Q: A phenylalanine sits in a loop beside a patch of helical leucines on the target, an FRG domain-containing protein from Pseudomonadota.

The target sequence is: MDLGLENTLNQREITSLQSLLEALGEDNDGYTGAVWYRGQARAEWTLTPGYVRLETPPSEATLLKRFKQSAAMLIEMAPRESFDWLFLMQHYGVPTRLLDWSESPLVGLYFAVEDLVNDPDHDGSLWLLRPSELNKNARINNRDEEGYIPSFEDEELQNYSVESLAQNRRIQLLPVATIATRNNARIQAQLGVFTIHHHENTPIEEVGDSTHVIKYVIPKSAKPLIYKQLQLLGFSRFQLFPELASIGAIIKGGIQ

The starting minibinder is: GREDVEELMKRLLEIVEKDPNMSTKEHLAKAVKLLDEFVDSFPEEDKKEVKEFIKGIRKVLNQ

The two are predicted to dock like this:
Amino acid sequence: MDLGLENTLNQREITSLQSLLEALGEDNDGYTGAVWYRGQARAEWTLTPGYVRLETPPSEATLLKRFKQSAAMLIEMAPRESFDWLFLMQHYGVPTRLLDWSESPLVGLYFAVEDLVNDPDHDGSLWLLRPSELNKNARINNRDEEGYIPSFEDEELQNYSVESLAQNRRIQLLPVATIATRNNARIQAQLGVFTIHHHENTPIEEVGDSTHVIKYVIPKSAKPLIYKQLQLLGFSRFQLFPELASIGAIIKGGIQ
Amino acid sequence: GREDVEELMKRLLEIVEKDPNMSTKEHLAKAVKLLDEFVDSFPEEDKKEVKEFIKGIRKVLNQ
């Protein structure tokens, strides 16, 4: 429902890869900060993590305990930090407060169109996020670093841990953009970039005045063309499905 | 022929797998170069579409 000028989500329609690239050129013109992308199979879906969408979930601590018990047979080295467990849970498809983002608009676009069998009758969407602009709403910035984006190792993110949420149920913080680690580039490259929700369940696009996001709507009729174009770029065998709960990482980790 | 297009798709996948953190601009440039090298191997009815795709992507890359 359109609620007037305060909810003026910037969005555009995209019918081909070229039209997306042209739109990105226009929408990123003059912007020097980081830009992240997320594709969703249905344009009506909000930017809301799986755990936040659950009506009566087990506690997050319960899900973590269940996952640790199950994962003992699947992983070679147990993580020491609670955020590392959240990354594993997300990777294996357990509902979390995380949304996965990509720095590649092509990866995001693939997720918006790849599931033609399950969602052929739905428009898809690609979301552009300016993570540092989102974070200004949560008062996460660094005066000495324009475009600052914290990692889960930083003090600003400790309030978002499973332990912190369990201990302080009355504080409600806004969702924030973060990287997995600043201190290990190899692990960071493998885990990618995220937003994480707190107790406040506001969708990412509804935070502040929504100027930190742009929505690219992909009509269902355009999905086959765009999918074909992505195949010409090599994506037909590219498996980047963190939110679709792939068992592929389990296979690499020892289950065949 | 069909075998050439299958080789192309294999090489395109290798671009993605070899450097998953490659910039979008670099990815597009490498993919379009490969497509151009193989364009004559596509069925005649597809060549126009592939050529127009290559041209469109190159236009964006040069902006």

How do they meet?

A: All structures and binding outcomes here are computed, not measured. Binder L12, L28, A31, L35, F42 and F53 gather around target L232 and L233. Binder T24 and H27 cover target P105, L106 and F235, while binder I57 and V60 reach target L17 and L21. Binder E49 forms a salt bridge with target K228.

Q: What does L12M do in the binder's first helix?

A: Predicted binding is stronger, so this variant becomes the parent, the design that further changes build on. Leucine lies against target L232 and L233, whereas methionine meets L233 and G234, perhaps because its flexible chain reaches the loop more easily. Binder V50 gains contact with target L232, though binder A31 leaves target L233 and binder H27 loses its hydrogen bond to that residue's backbone.

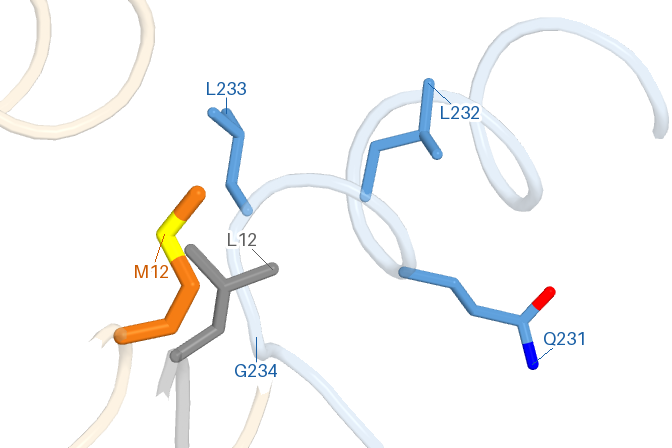
L12M is shown with the old side chain gray, the new one orange, and target Q231, L232, L233 and G234 blue. Here and below, any dashes link polar atoms that lie close in one sampled model; the text follows the consensus of the predictions, so the two can differ.

Q: And G56A/I57F, in the third helix?

A: Predicted affinity decreases sharply. In the parent, G56 grazes target Q18 and I57 rests on target L17. The variant has no reliable placement, so crowding by the larger ring is only a guess.

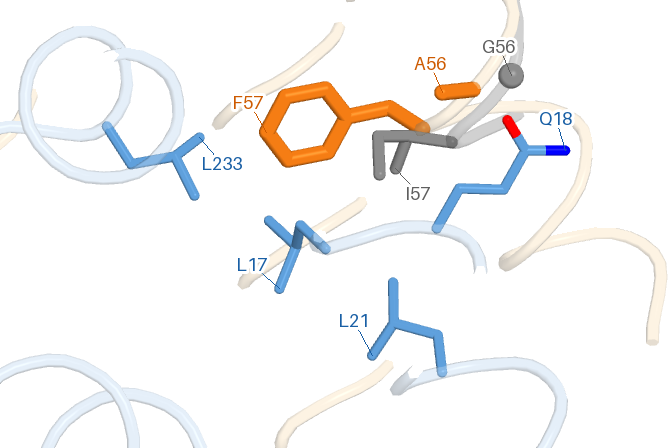
G56A/I57F is overlaid on the parent's pose beside target L17, Q18, L21 and L233.

Q: What about V50Q/I57D, in the same helix?

A: It scores far below the parent, and its position on the target is uncertain. Binder V50 and I57 normally cover target L232 and L17, respectively. An amide and a charge probably suit those leucines poorly, though their effects cannot be separated.

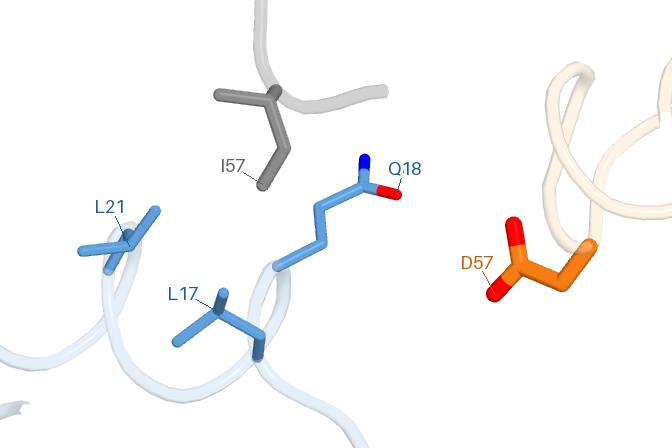
I57D is superimposed on the parent's pose near target L17, Q18 and L21.

Q: How does M9S, in the first helix, fare?

A: It is expected to enhance affinity and is kept. Methionine only brushes target Q231, L232, G234 and Q239, and serine makes no lasting contact. Removing poorly used bulk may help, but the contacts do not explain the gain.

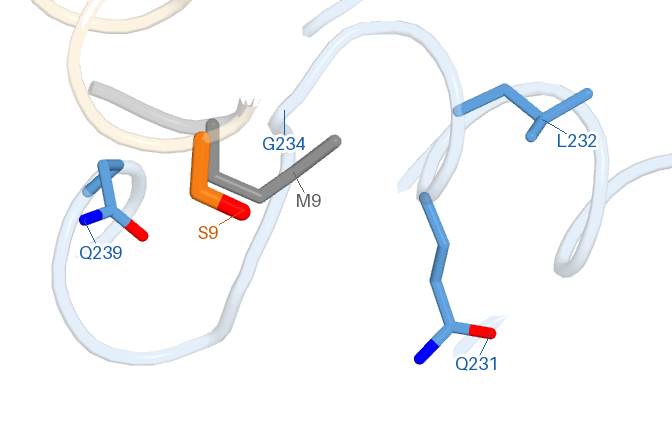
M9S appears with target Q231, L232, G234 and Q239.

Q: What follows from I57V/V60L, near the binder's end?

A: Predicted binding is weaker, so the parent stays. The shorter V57 touches target L21 instead of L17, while binder L60 keeps valine's contacts with target Q18, L21 and E22. Leaving target L17 may be the cost, but neither change appears alone.

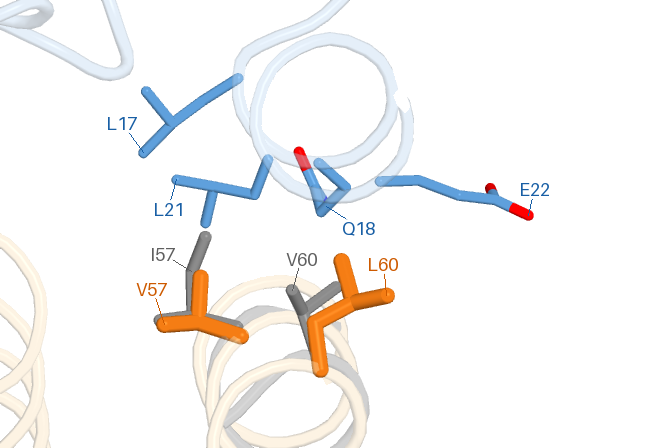
I57V/V60L is drawn against target L17, Q18, L21 and E22.

Q: And L13F, in the first helix?

A: Predicted affinity is essentially unchanged, and leucine stays. Both side chains lean on target Q239, so the ring seems to add nothing.

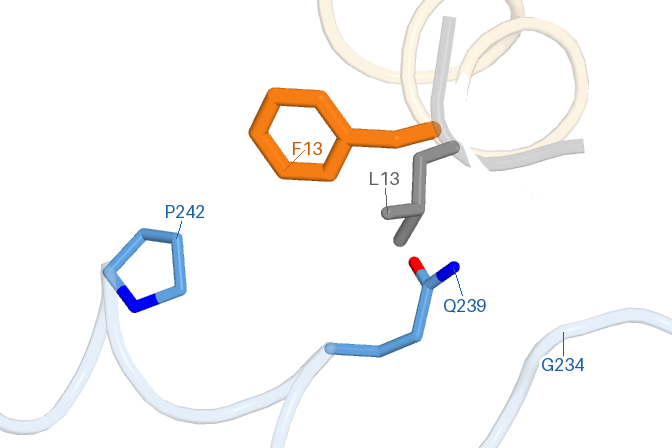
L13F is shown near target G234, Q239 and P242.

Q: What happens with V16R/G56N, in the first and third helices?

A: The modelled interface improves, and both changes carry forward. V16 has no stable partner, but arginine lies against target F235 and hydrogen-bonds to target Q239 and the G234 backbone. Binder N56 packs against and hydrogen-bonds to target Q18, which glycine hardly reaches. Both plausibly satisfy polar groups around the hydrophobic patch, and either could supply the gain.

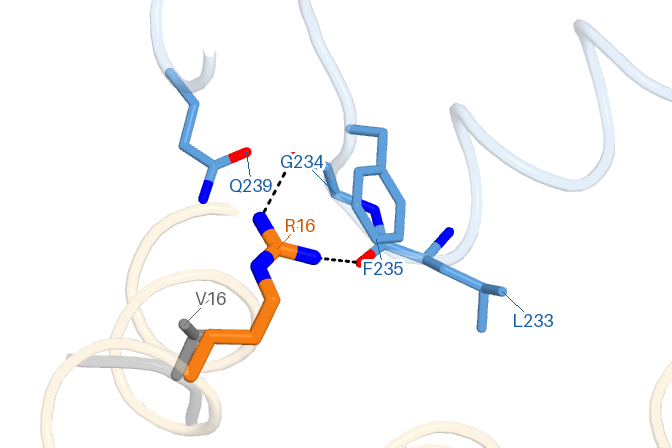
V16R appears beside target L233, G234, F235 and Q239.

Q: What if that asparagine then changes, as N56S?

A: The variant scores about level with the parent, which keeps N56. Serine still touches target Q18 but lacks the hydrogen bond. That bond therefore seems to contribute little, hinting that binder R16 matters more in the preceding pair.

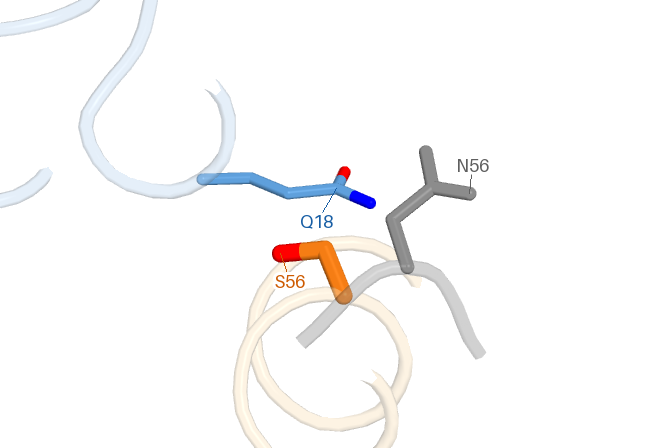
N56S is drawn with target Q18.

Q: How about F53V, in the middle of the third helix?

A: Predicted binding is much weaker. Phenylalanine spans target L17, Q229, L232 and L233, while valine reaches only L232. The ring apparently bridges the site's helices, filling a space too large for valine.

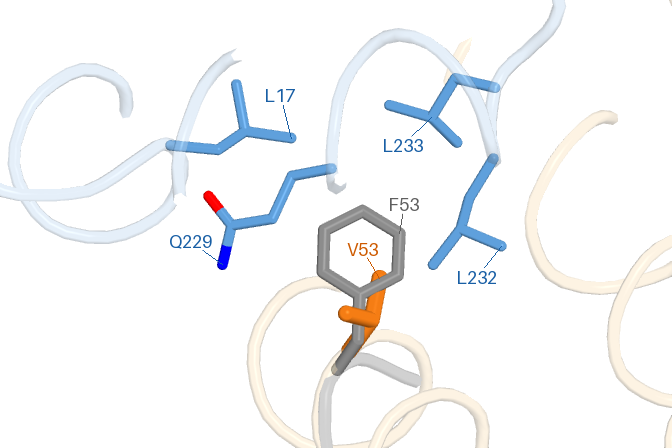
F53V is shown among target L17, Q229, L232 and L233.

Q: What does L13V/H27F do, across the first and second helices?

A: Predicted affinity increases, making this the new parent. V13 retains leucine's contact with target Q239. Binder H27 by now touches only target F235, whereas phenylalanine also meets target L106 and L233. A nonpolar ring probably fits these greasy neighbours better, although binder V13 may contribute too.

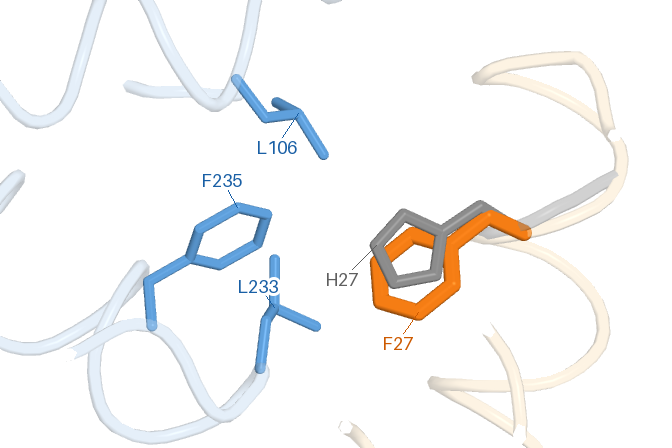
H27F appears with target L106, L233 and F235.

Q: And L35Y, in the second helix?

A: The modelled interface deteriorates badly. Tyrosine keeps leucine's contact with target L232 and adds a hydrogen bond to its backbone. However, binder M12 loses target G234, binder L28 loses target L106, and the parent's salt bridge from D46 to target K228 disappears. The bulkier ring may unsettle the surrounding fit.

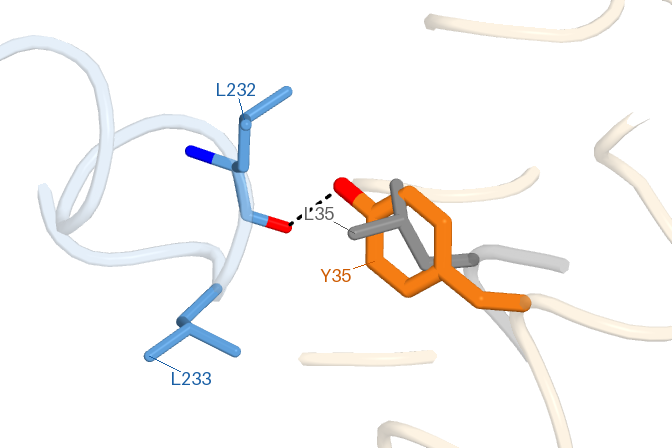
L35Y is drawn beside target L232 and L233.

Q: What comes of placing leucines in the first and third helices, with R16L/N56L?

A: This is expected to reduce affinity greatly. In the current parent, R16 hydrogen-bonds to the backbone of target L233 and G234, and binder N56 to target Q18. The leucines still touch target F235 and Q18, but their side chains cannot form such bonds, a likely cost. Binder L28, L35 and D46 also lose target L106, L232 and K228, respectively.

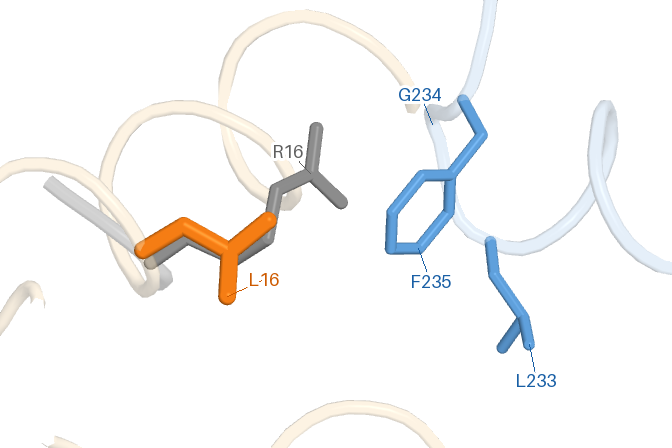
R16L is shown with target L233, G234 and F235.

Q: And R16V/N56E, at the same positions?

A: It scores below the parent. The binder shifts, and V16 meets target I247, I250 and I251 instead of the loop, while binder E56 touches target Q18 without a hydrogen bond. Binder P20, T24 and F27 gain target I250, I255 and I251, but binder V13 and L28 lose target Q239 and L106. The new packing apparently falls short of replacing what is lost.

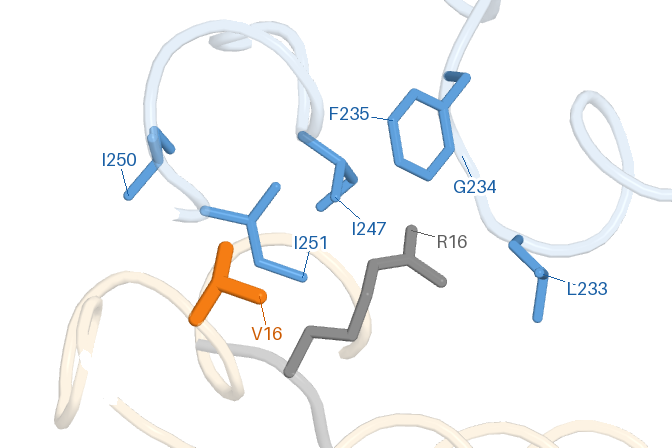
R16V appears with target L233, G234, F235, I247, I250 and I251.

Q: What about M12L/F42L, in the first helix and a binder loop?

A: Predicted affinity decreases steeply. The parent's M12 sits on target L233 and G234, and its F42 on target L232. No dependable arrangement emerges for the variant. Undoing L12M plausibly hurts, but the share due to losing the ring is unknown.

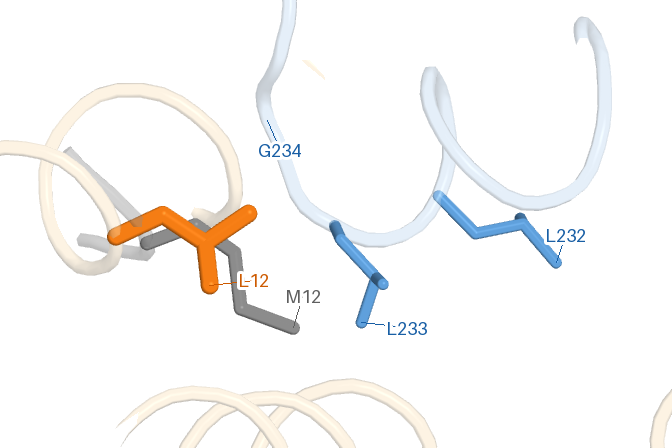
M12L is laid onto the parent's pose by target L232, L233 and G234.

Q: How does M12F/N56K, in the first and third helices, compare?

A: Predicted binding is far weaker. F12 keeps methionine's partners and adds target L232, while binder K56 touches target Q18 without asparagine's hydrogen bond. Binder F27 loses target L233, and binder D46 its salt bridge to target K228. The ring may displace its neighbours, or the added charge may interfere.

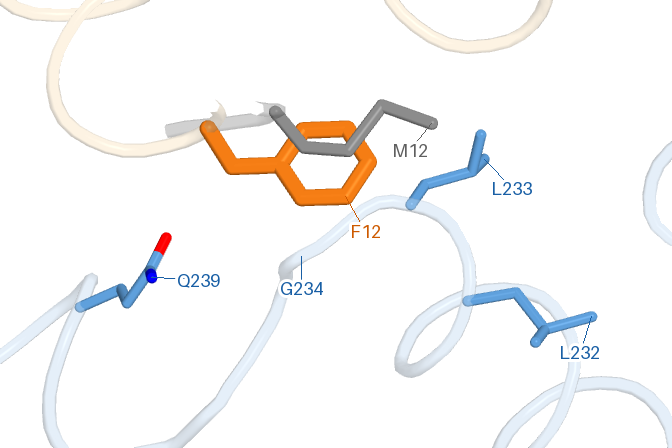
M12F is drawn near target L232, L233, G234 and Q239.

Q: And M12R/L28K, in the first and second helices?

A: That variant scores far below the parent. Binder M12 and L28 both cover target L233, with the latter also reaching target L21 and L106. Burying charges there is probably costly, though the variant yields no trustworthy pose to confirm it.

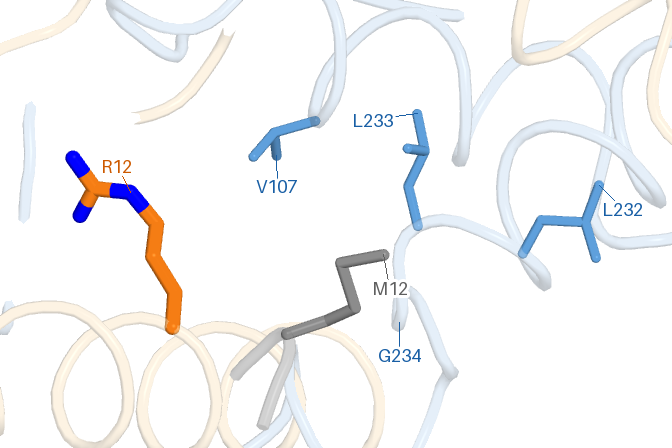
M12R is overlaid on the parent's pose near target V107, L232, L233 and G234.

Q: Which design is best overall?

A: The one carrying M9S/L12M/L13V/V16R/H27F/G56N, whose predicted binding is much stronger than the starting design's, with a confidently modelled interface.

Its sequence is: GREDVEELSKRMVEIREKDPNMSTKEFLAKAVKLLDEFVDSFPEEDKKEVKEFIKNIRKVLNQ

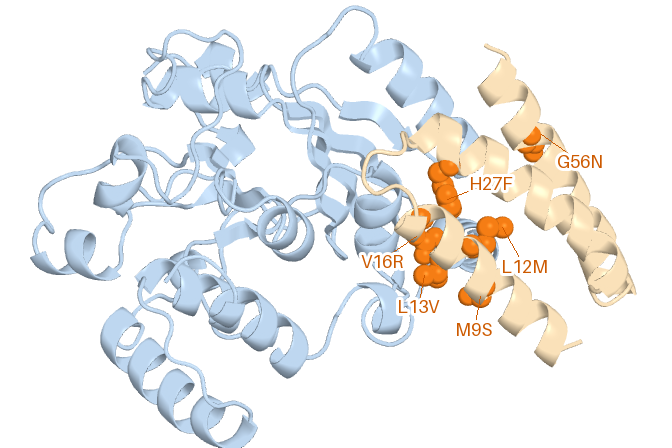
The final complex shows the target pale blue and the binder pale orange, with side chains that differ from the start as orange spheres.

Q: What does this target want from a binder?

A: The predictions favor closely fitted nonpolar side chains around target L232 and L233: a broad ring at binder F53, flexible M12, and support from L28, L35, F42 and V50. Binder F27 extends that surface toward target L106 and F235, and binder I57 covers target L17.

At the rim, they favor binder R16 bonding to the target loop's backbone, asparagine or serine at binder position 56, and a small residue at position 9. Acidic binder D46 and E49 pair with target K228, though no variant changes them.

They argue against shrinking binder F53 or putting tyrosine at position 35. Less directly, since the changes come in pairs, they also disfavor charges at binder positions 12, 28 and 57, rings at 12 and 57, and nonpolar replacements for R16. An added contact seems to help only when the surrounding fit largely survives.